Engineer: The starting design is a 65-residue minibinder against a PadR N-terminal domain-containing transcription regulator from the Bacteroidota/Chlorobiota group.

Target: MPLITRTEEIILTAIIILKGNAYGITIRDYIKKVTGEEWSFANIYDPLNKLTQKEYVRKIEGEPTPERGGRRKILYEITKDGMLALKEIQEVNKTILFDLQNTAFGKL

Starting binder: QSITFKEIMKAVEDYIKNPETFEELKKIMKKADPGLKKRVEDIVKEILLDYGYSEEVIEELLKDQ

Co-folded model of the target and the binder:
């Protein structure tokens, strides 16, 4: 039962939030918005490739646009298996937060 | 000697920030391991198209690979 990594969790979350407008640029922009950190292309595309290989995301071709000379954008979409993997790590996160709440750290 | 995926992605970022590094990116792309090469070329093309580069630039980058 390998859990997804922290990086994969953040990428899957970005894909859900972006609602069918998820590609490298918008994913990086979302991550910068929530973390304050501009991720490298390696930190974006390596986990996207791994998630695609696991079939947790899939690539789809978006609508052609005049700005790109009629070329289609590659968009990322979360799969049902990706949703289940994200739910699994979220249950782990909930357990960790529950265990922390009555410690000195949790009362900060 | 092999060039890693991380090193290639850094070179693409550098090229986008400073187009004068195109020849350096091209040199780095030639050093990619054959097993990595197909995946890397697809990803590099995806990135450059997203940033508005022409297919002519992408073809020049990837020729002789």

How does it sit?

Analyst: Mainly, binder helices 1 and 3 lie against the target helix bearing F41, A42 and Y45, with helix 3 also reaching target I25, R71 and I74. Every structure and binding effect here is computed, and none is measured.

Engineer: Binder I47 rests on target F41 and Y45, and binder Y51 on I25 and F41. Do the replacements I47L and Y51D reduce affinity?

Analyst: Yes, predicted affinity falls sharply, and no reliable bound arrangement emerges. Putting a charge on that hydrophobic patch may be costly, though I47L could contribute. The starting design remains the parent, our best so far.

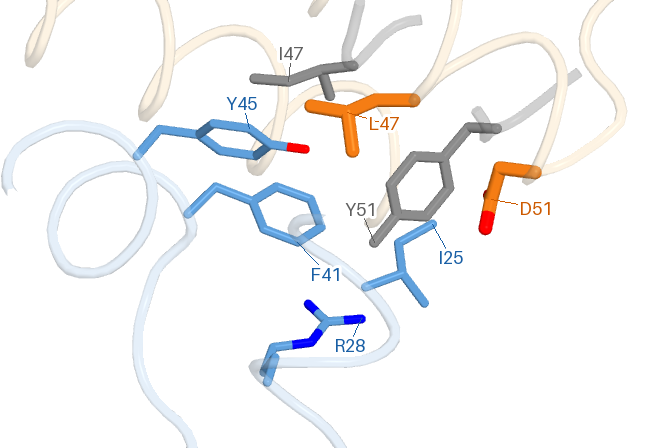
I47L and Y51D near target I25, F41 and Y45, with old side chains gray, new ones orange and target residues blue. Here and below, any dashes link polar atoms that lie close in one sampled model; the discussion ignores those that don't recur across predictions.

Engineer: Binder I16 touches target F41, and binder L49 touches R71. Could I16V with L49I give a tighter hold?

Analyst: Yes, a tighter predicted hold, and this variant becomes the parent. V16 keeps F41, while I49 meets target I74, plausibly a better hydrophobic partner. Binder R39 gains a salt bridge to target D46, though helix 1 sheds some contacts. Neither replacement can be credited alone.

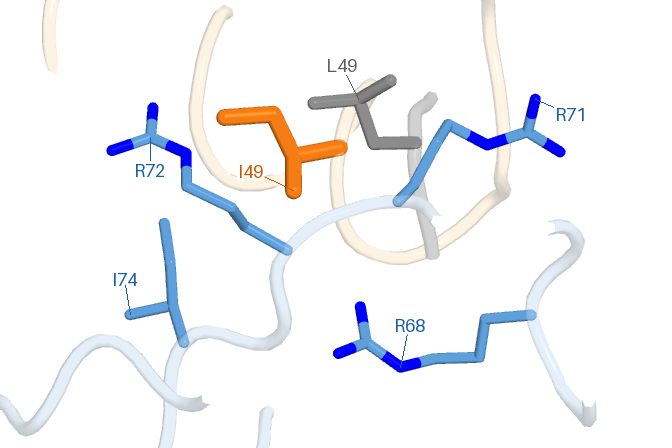
L49I beside target R71, R72 and I74.

Engineer: Binder E46 now forms a salt bridge with target K59 and a hydrogen bond with Y76. Binder D50 hydrogen-bonds to target Y45 and the G24 backbone. After E46Y and D50M, is binding more or less avid?

Analyst: Far less avid, the prediction says, with no dependable placement. Methionine cannot reproduce aspartate's hydrogen bonding, and tyrosine may be too bulky. The parent stays.

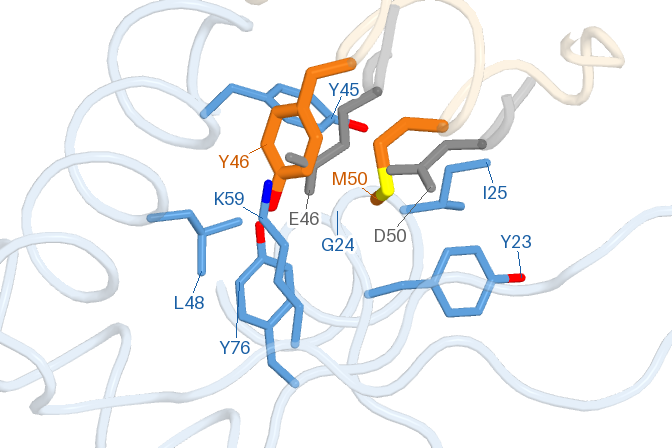
D50M and E46Y laid onto the parent's pose, near target G24, Y45, K59 and Y76.

Engineer: Binder K6 has no lasting target contact, while E46 has those links to K59 and Y76. Up, down or flat after K6N and E46V?

Analyst: Up, as modelled, making this the parent. N6 grazes target A42, V46 nestles against Y45 and I74, and binder D50 gains a hydrogen bond to the I74 backbone. Compact hydrophobic packing may outweigh the lost salt bridge, though N6 could contribute.

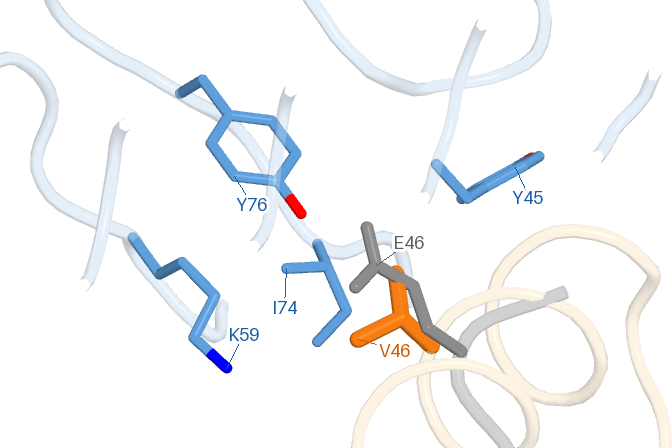
E46V among target Y45, K59, I74 and Y76.

Engineer: Binder E13 pairs with target R28 and hydrogen-bonds to the F41 backbone. Binder D50 bonds to target G24, Y45, K73 and I74. Would E13L with D50E count as affinity-maturing?

Analyst: No, predicted affinity erodes severely, and the docking is uncertain. Leucine cannot make E13's polar links, and glutamate may be too long for D50's network despite its matching charge. Neither is kept.

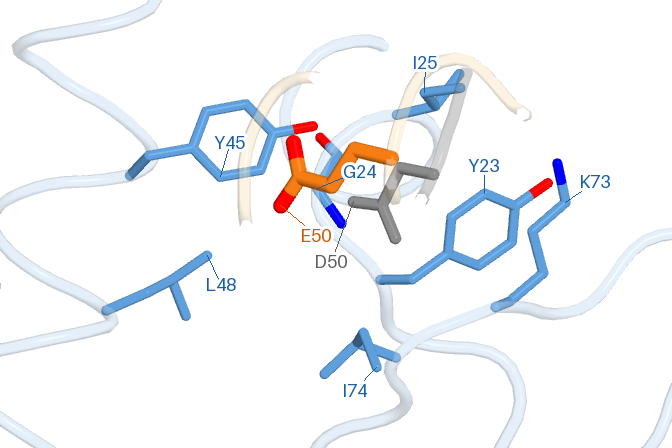
D50E laid onto the parent's pose, near target G24, Y45, K73 and I74.

Engineer: Binder V44 and K45, in helix 3, have no regular target partners. Do V44I and K45R reduce affinity?

Analyst: No, computed affinity seems steady. Both conservative replacements remain off the interface, which probably explains it. The parent stands.

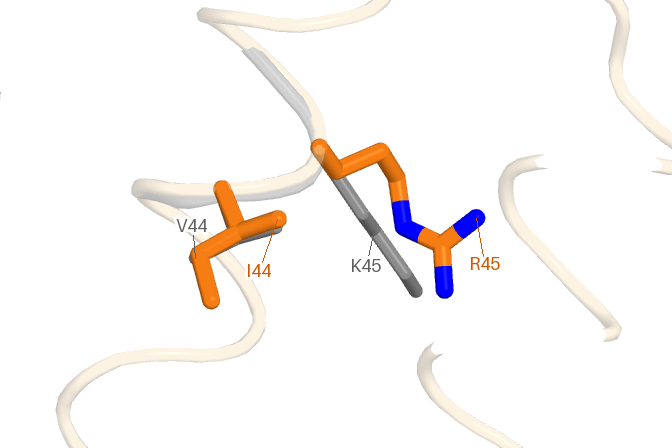
V44I and K45R, with no target residue close enough to draw.

Engineer: Binder E20, in a loop, makes no persistent contact, and E55 in helix 4 brushes target R72. Could E20G and E55D tighten the hold?

Analyst: No, the predicted hold stays similar, so the parent is unchanged. G20 stays clear, and D55 forms a salt bridge with R72. Such peripheral charge pairs may add little because water competes for them.

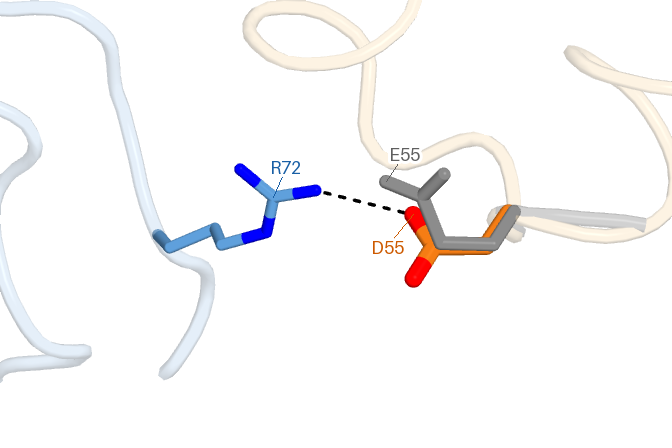
E55D beside target R72.

Engineer: Binder D42 only skims target N49, and binder E59 has no stable contact. More or less avid after D42E and E59K?

Analyst: Apparently neither; modelled binding looks unchanged. E42 grazes target N49 and Q53, presumably too lightly to matter, and binder K59 finds no partner. Neither carries forward.

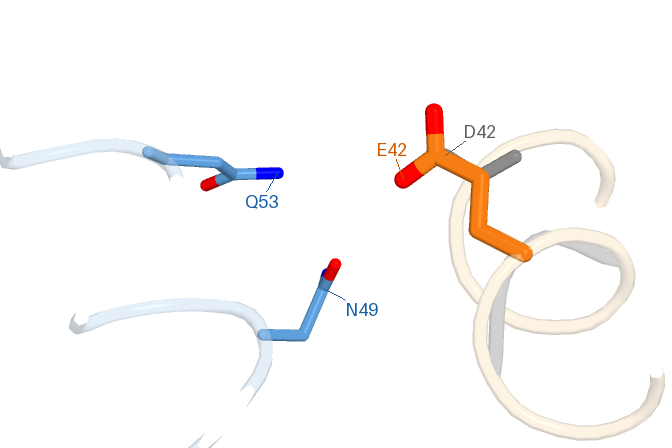
D42E near target N49 and Q53.

Engineer: Binder V46 lies against target Y45 and I74, and I47 against F41 and Y45. Up, down or flat with V46L and I47T?

Analyst: Far down in the prediction, so the parent stays. L46 only brushes its neighbours. T47 keeps both aromatic partners but is smaller and more polar. Binder E13 and D50 lose hydrogen bonds to the target backbone, suggesting that the altered packing unsettles them.

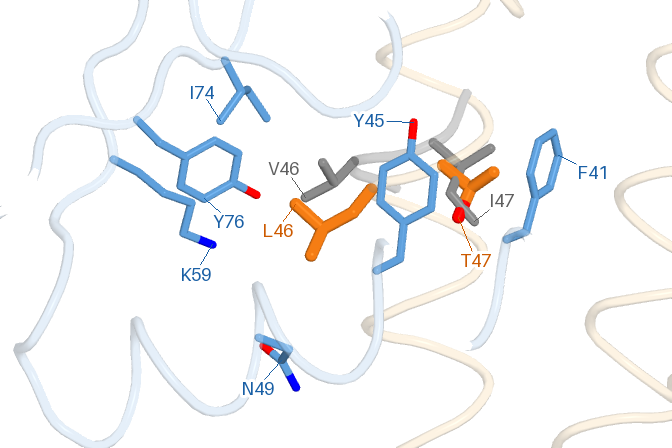
V46L and I47T near target F41, Y45 and I74.

Engineer: Back to binder D42, lightly touching target N49, and K45, without a partner. Would D42E with K45R mature affinity?

Analyst: No, predicted affinity stays flat. E42 again skims N49 and Q53, and R45 stays off the target. Both positions seem tolerant of conservative replacement, and the parent remains.

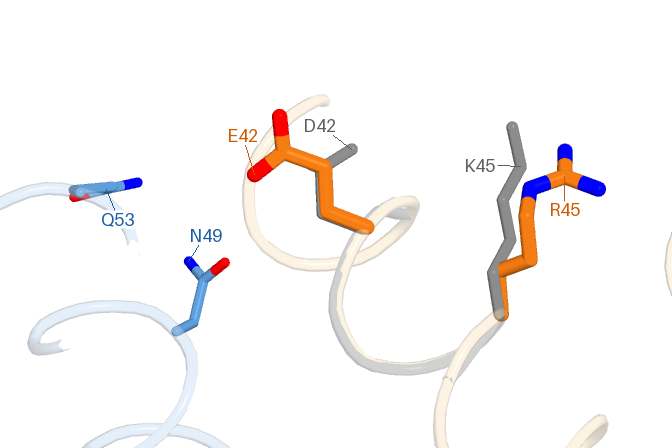
D42E and K45R, with target N49 and Q53.

Engineer: Binder E13 engages target R28 and F41, and V46 sits on Y45 and I74. Do E13F and V46M reduce affinity?

Analyst: Yes, predicted affinity drops steeply, without a trustworthy pose. Phenylalanine gives up E13's salt bridge and hydrogen bond, while methionine may fit valine's site poorly. Both are dropped.

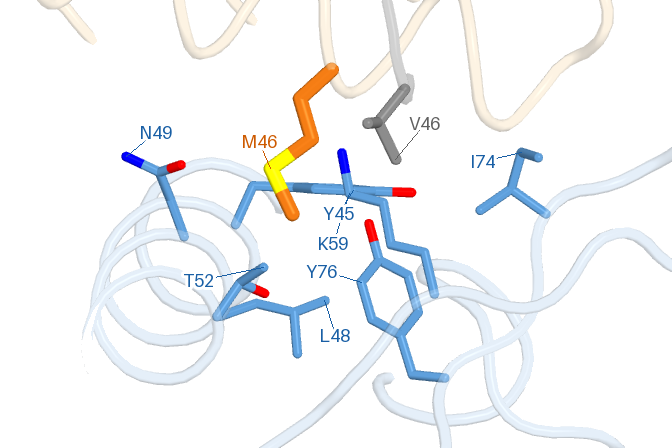
V46M among target Y45, K59, I74 and Y76.

Engineer: Binder N18, in a loop, and L61, in helix 4, make no sustained target contact. Could N18D and L61V give a tighter hold?

Analyst: No, the computed hold is similar, probably because the new side chains also miss the target. The parent stays.

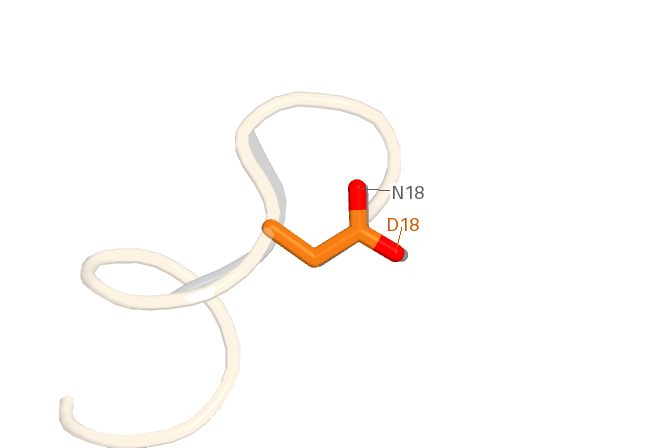
N18D, with no target residue within drawing range.

Engineer: Binder I43 lies across target Y45, D46 and N49, and Y51 covers I25 and F41. More or less avid after I43S and Y51D?

Analyst: Much less avid, as modelled, and neither is kept. S43 hydrogen-bonds to N49, D51 only grazes R68 and R71, and binder V12 loses F41. One new hydrogen bond seemingly cannot repay so much lost hydrophobic packing.

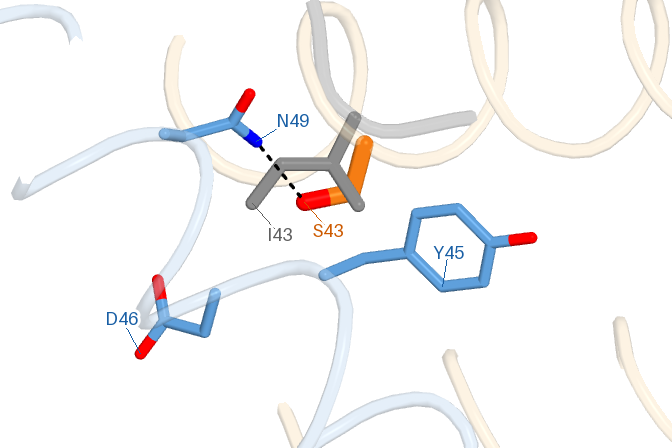
I43S beside target Y45, D46 and N49.

Engineer: Binder F5 leans on target A42 and D46, and I47 on F41 and Y45. Up, down or flat for F5L with I47M?

Analyst: Down, by prediction, so the parent holds. L5 just brushes D46. M47 retains both partners, but binder I43 loses Y45 and D46. A smaller side chain at 5 and a more flexible one at 47 may loosen the fit.

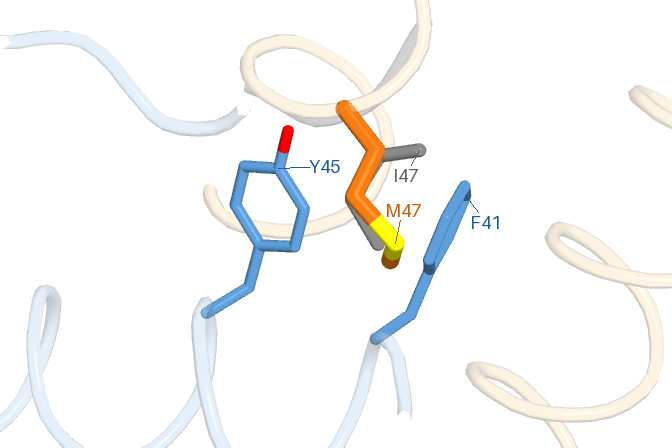
I47M against target F41 and Y45.

Engineer: With binder F5 on target A42 and D46, and E13 tied to R28 and F41, would F5L and E13S mature affinity?

Analyst: No, predicted affinity erodes badly, and the parent stays. L5 has no lasting contact, and S13 touches F41 without glutamate's polar links. Binder D50 also loses its bonds to K73 and I74, suggesting that changes in helix 1 are felt across the interface.

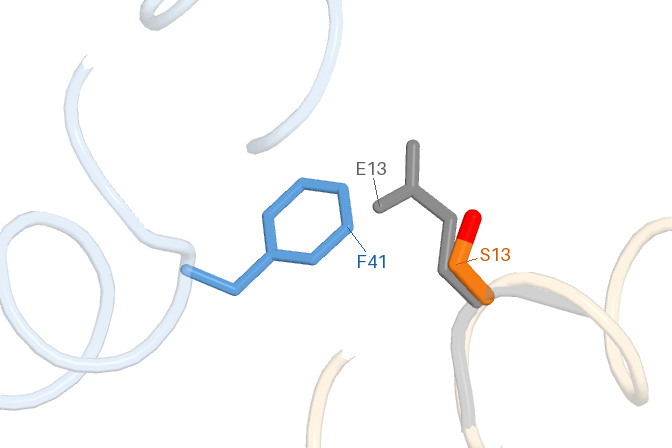
E13S beside target F41, with the old binder laid onto the new pose.

Engineer: Binder F5 covers target A42 and D46, and Y51 covers I25 and F41. Do F5I and Y51K reduce affinity?

Analyst: Yes, the predicted decrease is large. I5 scarcely reaches D46. K51 still touches F41 but loses I25 and brings a probably repulsive positive charge near target R28. Binder D50 again loses its bonds to K73 and I74. Neither replacement is kept.

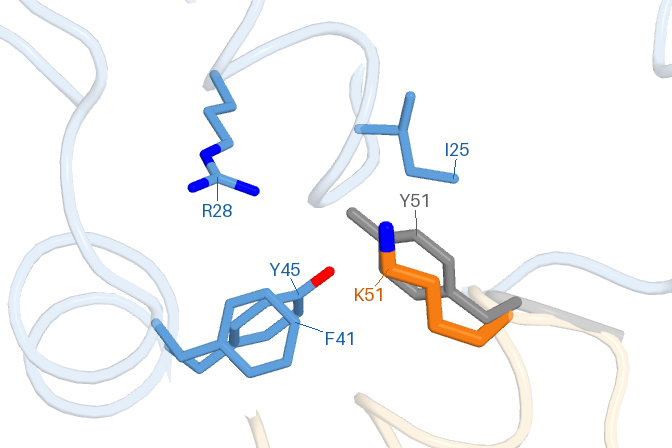
Y51K near target I25, R28 and F41.

Engineer: Which design is best overall?

Analyst: The parent carrying K6N, I16V, E46V and L49I, predicted to bind far better than the start, with a confidently modelled interface.

Final binder: QSITFNEIMKAVEDYVKNPETFEELKKIMKKADPGLKKRVEDIVKVILIDYGYSEEVIEELLKDQ

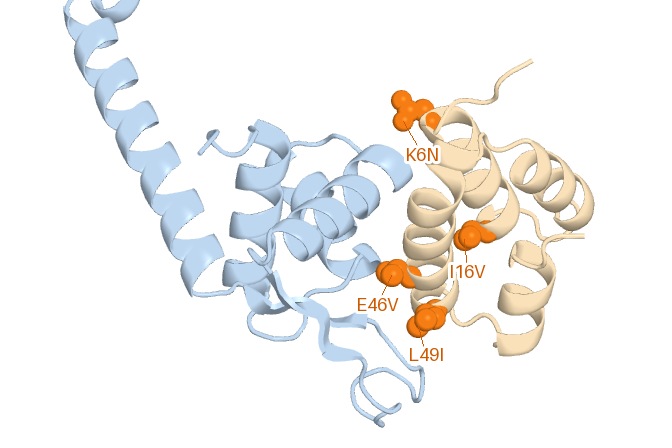
The final complex, target pale blue and binder pale orange, with side chains that differ from the start as orange spheres.

Engineer: What does this target want from a binder?

Analyst: The predictions favor hydrophobic cover for target F41 and Y45, supplied by binder V12, V16, I43, V46, I47 and Y51, with F5 and M9 on target A42. They lean toward aromatic rings at binder 5 and 51, isoleucine at 43 and 47, and compact branched side chains at 46 and 49 against target I74.

They also favor two acidic anchors: binder E13, pairing with target R28 and the F41 backbone, and the short D50, bonding to target Y45 and the backbone at G24 and I74.

Because replacements come in pairs, individual blame is uncertain. Still, the predictions argue against replacing either anchor, shrinking binder F5, enlarging V46, making 43 or 47 polar, or placing either charge at 51. The changes at the rim and away from the target leave predicted binding about the same.